Nanobody mutations against an Actinomycetes response regulator

An arginine on one of the target's helices is the hub of this site, hydrogen-bonding to the backbone of two loops of the starting nanobody. The target is a response regulator transcription factor from Actinomycetes, possibly a single domain of it. Nothing here is measured: all structures and effects on binding are predicted.

Target sequence: MPAALRKAGVTVREYEVLRLVVERFGNAEIAERLFLSPRTVERHVASLKARTGRQSRADLITHARPLIGGSAPM

Starting nanobody: QVQLQESGGGLVQAGGSLRLSCAASGRTRFIFVVGWFRKAPGKEREFVAAINTIVDSIYYADSVKGRFAFSRDNAKNTVYLQMNSLKPEDTAVYYCVAAKGYRGGDFPAEQFDYWGQGTQVTVSS

Folding the sequences together gives this model.
């Protein structure tokens, strides 16, 4: 996890959500993949926006993508 | 659809080493966890090692910790299991496994969506 996100208080689970958000997965698919409720995913996205100072999902993606980099899993 | 192909199994004497490889192909960008299970005759499938590819955390079963080393080569979509100090008890078919998601905590076999065909490892005394 990038140091800026860790210092902002982003949890490991929230970071996993963020990684799927930047790949443009919807909340329902994120919930299914991470064994979470859709409501929990919504709360994680809201927390991510607040911690990064972003007001929309699109702004969150644009802000987060350079921090994460582009490496594919595996 | 993801395809997993294992290689590197064989016969080795106790104390020896082998390196297993697993090449992944298909829609691999959606793989969240990749790892290894093994099945010995008369025993249930056993977790060996895995990586959470999102946070780059590697996990080992206690029975192999310190002897086996998991690694990967992202450019080749390949993971490796270096097996050192092999024991007869390590004799099994080794399977490469992958999952599209991760619940957190342990790695039950049922969590894995994709399984390779397996490669035999036989450790003689």
């Amino acid at each position: 996890m990038p140091a800026a996100l860790r210092k902002a208080g982003v949890t490991v689970r929230e970071y996993e959500v963020l990684r799927l958000v930047v790949e443009r997965f919807g909340n329902a698919e994120i919930a299914e993949r991470l064994f979470l409720s859709p409501r929990t995913v919504e709360r994680h996205v809201a927390s991510l926006k607040a911690r990064t100072g972003r007001q929309s999902r699109a702004d969150l993606i644009t802000h987060a993508r350079p921090l994460i980099g582009g490496s594919a899993p595996m | 659809q993801v395809q997993l192909q294992e290689s590197g199994g064989g016969l080795v004497q106790a104390g020896g080493s082998l390196r297993l490889s697993c090449a992944a192909s298909g829609r691999t960008r959606f793989i969240f966890v990749v790892g290894w299970f093994r099945k010995a005759p008369g025993k249930e499938r056993e977790f060996v090692a895995a990586i959470n590819t999102i946070v780059d955390s590697i996990y080992y079963a206690d029975s192999v910790k310190g002897r086996f080393a998991f690694s990967r080569d992202n450019a080749k979509n390949t993971v490796y299991l270096q097996m050192n100090s092999l024991k007869p008890e390590d004799t099994a078919v080794y399977y490469c496994v992958a999952a599209k998601g991760y619940r957190g905590g342990d790695f039950p076999a049922e969590q894995f969506d994709y399984w390779g065909q397996g490669t035999q490892v036989t450790v003689s005394s």

Residues are numbered sequentially along each chain, not by an antibody scheme. Every mutation is in the binder, and each candidate is compared with its parent, the best design so far.

Q: What do Phe30Tyr in CDR1 and Arg103Leu in CDR3 do to predicted affinity?

A: They lower it sharply, so the parent stays. Binder Phe30 rests on target Phe25 and Arg103 on target Phe35, with backbone hydrogen bonds to target Arg33 and Arg13 respectively. The candidate has no reliable pose, and neither mutation can be blamed alone.

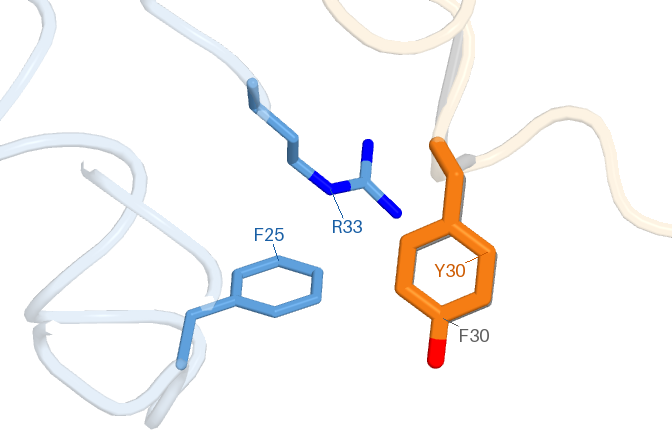
Phe30Tyr is overlaid on the parent's pose beside target Phe25 and Arg33, with the old side chain gray, the new one orange and target residues blue. Dashes in these pictures mark polar contacts in a single prediction; the text counts only contacts that most of the models share.

Q: Where does Val55Asp, in CDR2, land relative to the parent?

A: Far below it in predicted binding, and it is dropped. Valine lies against target Tyr15, whereas the aspartate candidate cannot be placed with confidence. A negative charge so near target Glu16 is plausibly repelled.

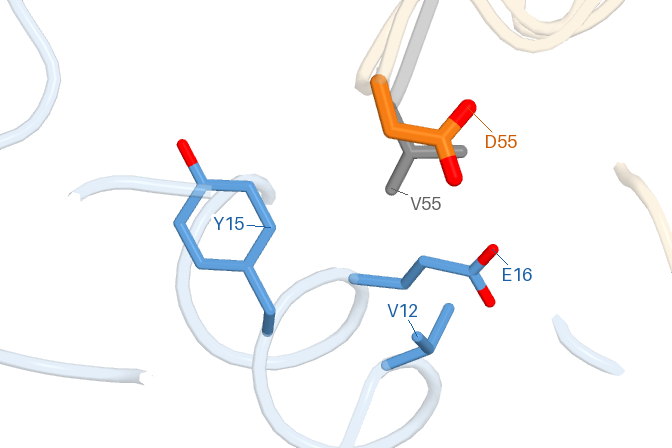
Val55Asp is overlaid on the parent's pose near target Val12, Tyr15 and Glu16.

Q: In which direction do Gly101Lys and Gln111Arg, both in CDR3, shift affinity?

A: Upward, by prediction, and both enter the parent. Glycine only grazes target Arg33, but lysine reaches along target Glu32, Arg33 and Phe35 and forms a salt bridge with Glu32. Arginine turns glutamine's glancing touch on Phe35 into steady packing. Long, positive side chains seem to suit this acid and aromatic ring, though the credit cannot be divided. Binder Tyr102 loses its backbone hydrogen bond to target Arg13.

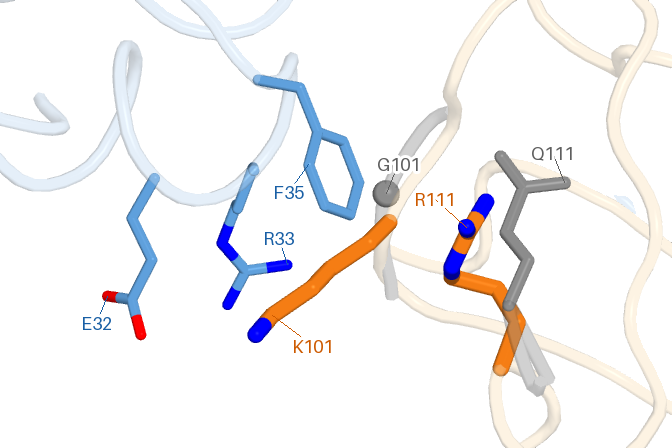
Gly101Lys and Gln111Arg appear with target Glu32, Arg33 and Phe35.

Q: Is the candidate with Ile54Tyr in CDR2 and Lys101Met predicted to be the better binder?

A: No, it is predicted to be much worse and is discarded. Binder Ile54 sits against target Tyr15, Glu16 and Arg19, where tyrosine may be too bulky. Methionine cannot supply lysine's salt bridge to target Glu32. No dependable pose emerges, and either mutation could be responsible.

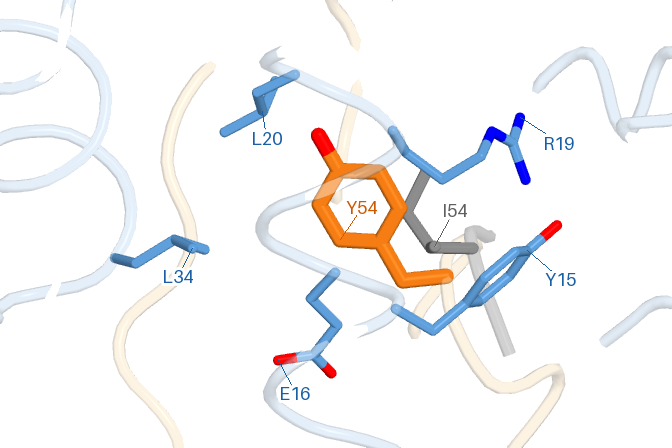
Ile54Tyr is overlaid on the parent's pose among target Tyr15, Glu16, Arg19, Leu20 and Leu34.

Q: What is the call on Thr28Ser in CDR1 with Val55Ile: keep, cut or indifferent?

A: Indifferent; predicted binding is about flat, and the parent stands. Serine gives up threonine's faint contact with target Pro73, while isoleucine touches target Tyr15 as well as Val12. Binder Arg29 and Phe30 gain packing on target Phe25 and Leu20 respectively, but Arg29 loses its salt bridge to target Glu23. These shifts may cancel out.

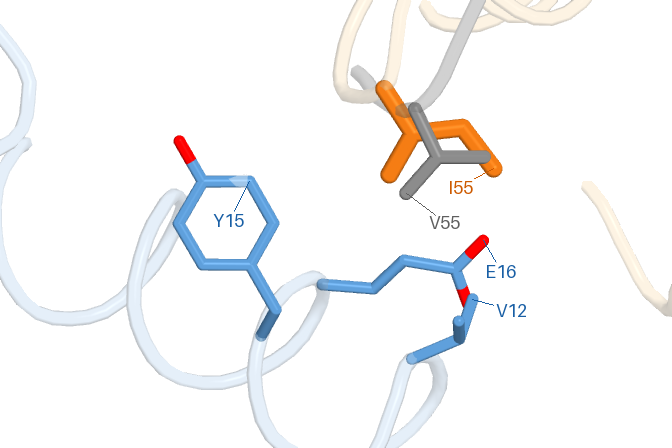
Val55Ile appears with target Val12, Tyr15 and Glu16.

Q: What does Phe30Tyr alone do to predicted affinity?

A: It raises it, and this candidate becomes the parent. The ring stays on target Phe25 and exchanges contact with target Glu23 for Arg33. Binder Arg29 also settles on Phe25, and binder Tyr102 on target Leu34. Tyrosine's polar tip may suit this charged neighborhood. The result casts suspicion on Arg103Leu in the first candidate, although the parent has since changed.

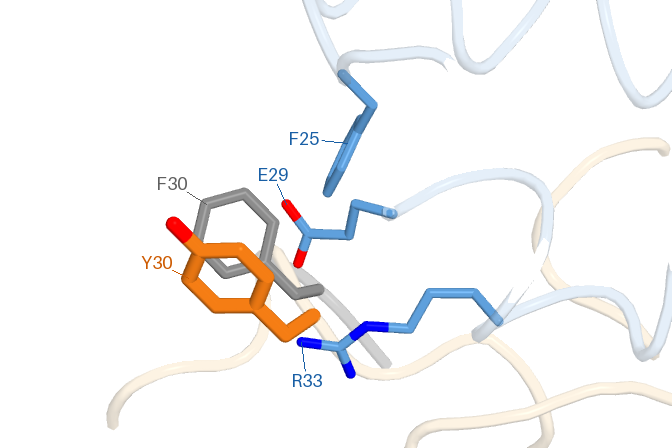
Phe30Tyr appears near target Phe25, Glu29 and Arg33, with the old binder overlaid on the new pose.

Q: Where does Tyr102Ser, in CDR3, land relative to the parent?

A: Below it in predicted binding, so tyrosine stays. The main-chain hydrogen bond with target Arg33 survives, but packing on target Leu34 disappears, probably because serine is too short. Binder Ile54 also loses touch with target Leu20, and a new backbone hydrogen bond from binder Tyr30 to Arg33 does not compensate.

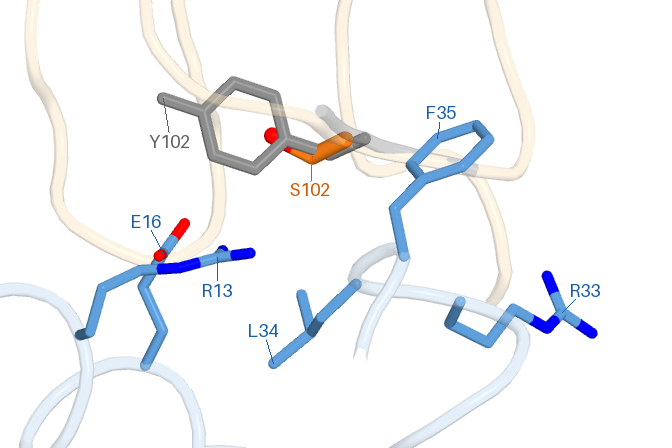
Tyr102Ser appears with target Arg13, Glu16, Arg33, Leu34 and Phe35.

Q: Which way do Ile54Arg and Arg103Asn shift affinity?

A: Steeply downward, by prediction, and neither is kept. Isoleucine nestles against target Glu16, Arg19 and Leu20, with a backbone hydrogen bond to Arg19. Arginine would bring like charges together there, and asparagine may be too short to cover target Phe35. With two mutations and an uncertain pose, the cause is unresolved.

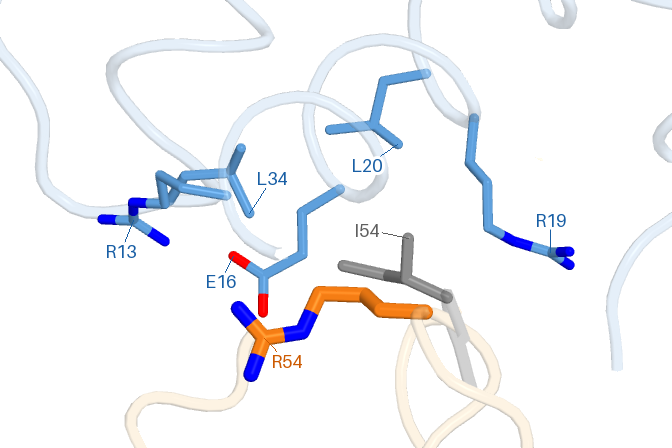
Ile54Arg appears with target Arg13, Glu16, Arg19, Leu20 and Leu34.

Q: Is the Ile54Gln candidate predicted to bind better?

A: No, far worse, and isoleucine remains. This single mutation leaves no convincing pose. Although target Glu16 and Arg19 have charged tips, their hydrocarbon stems and Leu20 apparently form a nonpolar surface that suits isoleucine better than an amide.

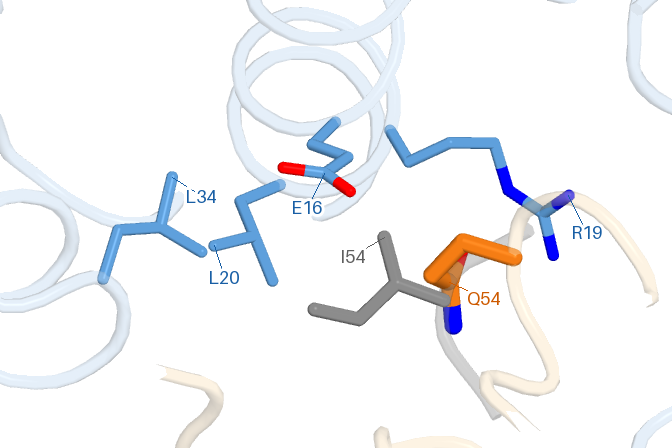
Ile54Gln appears with target Glu16, Arg19, Leu20 and Leu34.

Q: Keep, cut or indifferent on Ile54Leu with Val55Ser?

A: Keep; predicted binding improves, and both carry forward. Leucine preserves isoleucine's packing and the backbone hydrogen bond to target Arg19. Where valine leans on target Tyr15 and Glu16, serine leaves Tyr15 and hydrogen-bonds to Glu16. A hydroxyl is a natural partner for a carboxylate, but neither mutation is tested alone.

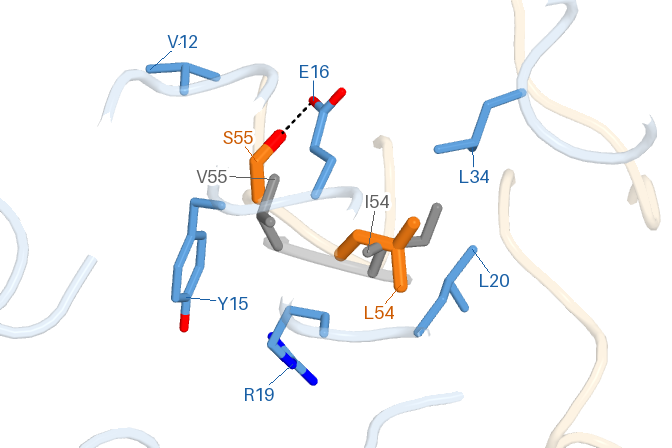
Ile54Leu and Val55Ser appear with target Val12, Tyr15, Glu16, Arg19, Leu20 and Leu34.

Q: What does Tyr30Trp do to predicted affinity?

A: It lowers it, so the parent is retained. Tryptophan keeps target Phe25, adds packing on Glu23 and makes a backbone hydrogen bond to Arg33. Binder Thr28 and Phe32 also gain contacts, with target Met74 and Pro73 respectively. These additions do not explain the decline.

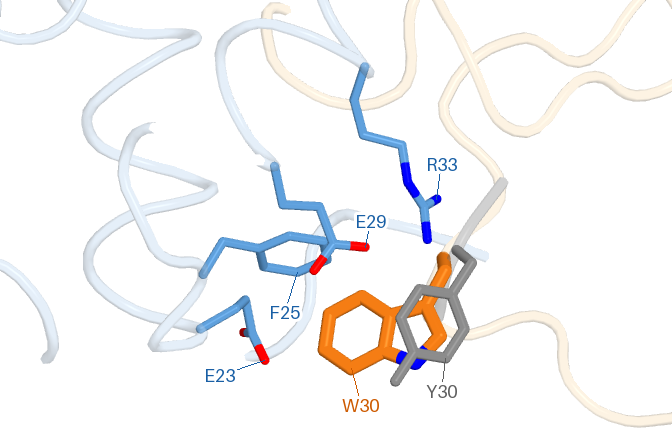
Tyr30Trp appears with target Glu23, Phe25, Glu29 and Arg33.

Q: Where does Leu54Asp land relative to the parent?

A: Far below it in predicted binding, and it is rejected. Leucine's fit against target Glu16, Arg19 and Leu20 gives way to an uncertain pose. Aspartate might seem a partner for Arg19, but as with glutamine, losing nonpolar packing is the likely cost, perhaps compounded by repulsion from Glu16.

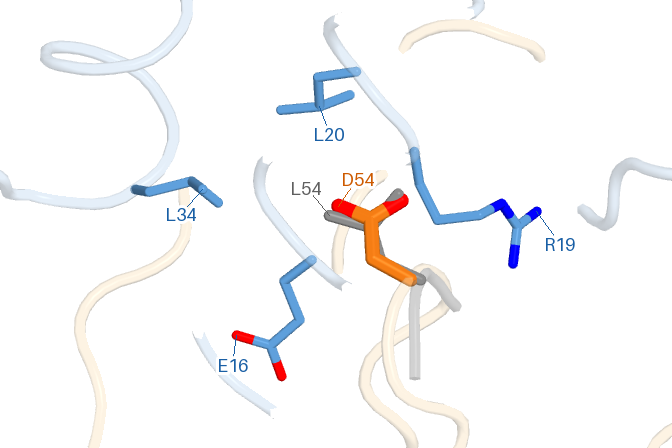
Leu54Asp is overlaid on the parent's pose among target Glu16, Arg19, Leu20 and Leu34.

Q: In which direction does Arg103Tyr shift affinity?

A: Downward; affinity likely drops, and arginine stays. Tyrosine still lies on target Phe35, but binder Lys101 and Arg111 lose that ring, and binder Tyr102 loses target Leu34. Arginine may help CDR3 sit so that its neighbors can reach the surface.

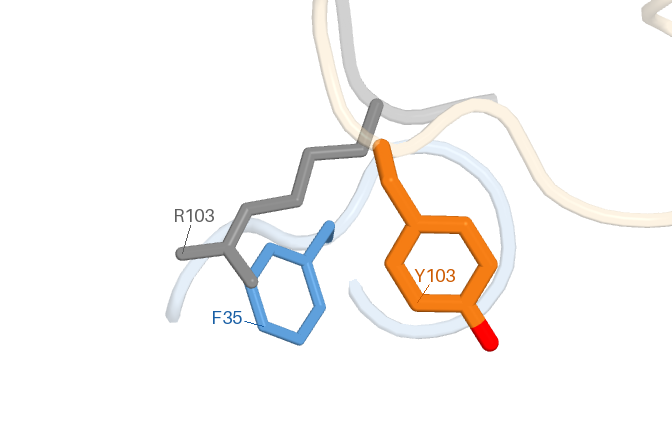
Arg103Tyr appears beside target Phe35.

Q: Is Gly104Glu, in CDR3, predicted to give the better binder?

A: Yes, and it becomes the parent. Neither glycine nor glutamate touches the target consistently, so contacts offer no explanation. Replacing a flexible glycine could steady the loop, but that is conjecture.

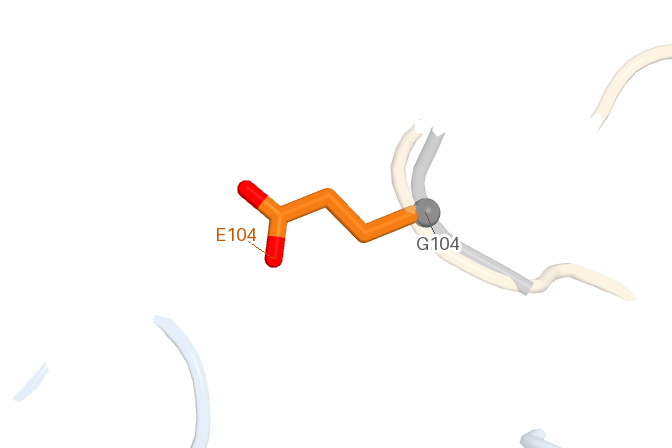
Gly104Glu is shown with no target residue near enough to draw.

Q: What is the call on Ile31Val in CDR1 with Arg111Gln?

A: Cut; predicted binding worsens, and the parent holds. Valine just brushes target Met74, where isoleucine has no lasting contact. Glutamine gives up arginine's packing on target Phe35. That loss seems the likelier cause, though it is not isolated.

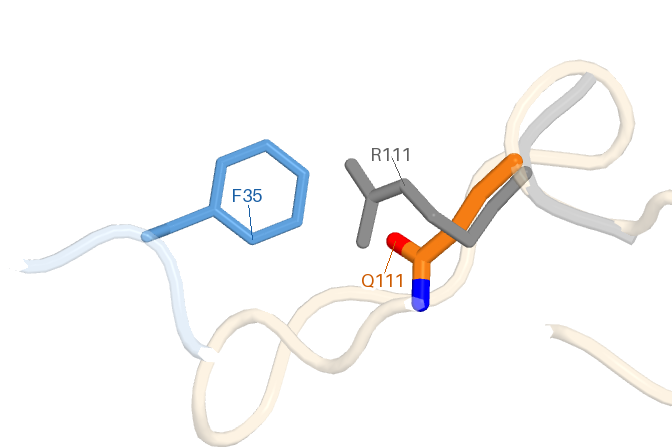
Arg111Gln appears beside target Phe35.

Q: What do Lys101Trp and Tyr102Gln do to predicted affinity?

A: They lower it greatly, and both are dropped. Tryptophan covers the same target residues as lysine but cannot form the salt bridge to Glu32. Glutamine retains the main-chain bond with target Arg33 and the contact with Leu34. In CDR2, Leu54 loses packing on target Arg19, and Ser55 lets go of target Glu16. The lost charge pair may contribute, but the mutations cannot be separated.

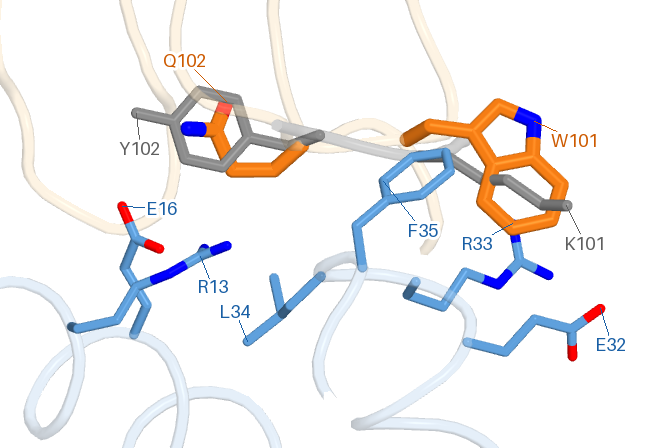
Lys101Trp and Tyr102Gln appear with target Arg13, Glu16, Glu32, Arg33, Leu34 and Phe35.

The best design overall is the Gly104Glu candidate, which also carries Phe30Tyr, Ile54Leu, Val55Ser, Gly101Lys and Gln111Arg. It has a confidently modelled interface and is predicted to bind far better than the starting nanobody.

Final sequence: QVQLQESGGGLVQAGGSLRLSCAASGRTRYIFVVGWFRKAPGKEREFVAAINTLSDSIYYADSVKGRFAFSRDNAKNTVYLQMNSLKPEDTAVYYCVAAKKYREGDFPAERFDYWGQGTQVTVSS

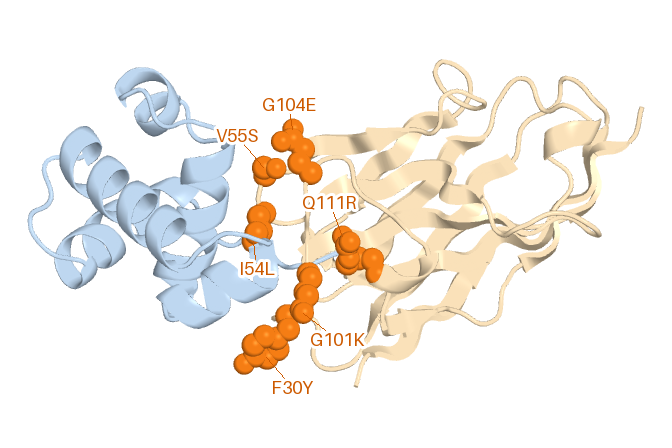
The final complex shows the target in pale blue, the binder in pale orange and side chains that differ from the start as orange spheres.

Against this target, the predictions favor contacts from all three loops. CDR1 does best with tyrosine at 30 against target Phe25, alongside binder Arg29 paired with target Glu23. CDR2 wants a branched, nonpolar residue at 54 against target Glu16, Arg19 and Leu20, and accommodates serine at 55 as a hydrogen-bond donor to Glu16. CDR3 favors lysine at 101 for target Glu32, tyrosine at 102 for target Arg33 and Leu34, and arginines at 103 and 111 around target Phe35. Glutamate at 104 helps without a steady contact, and the unmutated framework holds target Met74.

The predictions argue against polar or charged residues at binder position 54, aspartate at 55, tryptophan at 30, serine at 102 and tyrosine at 103. Removing the positive charge at 101 or 111 also looks risky, though that evidence comes only from paired mutations.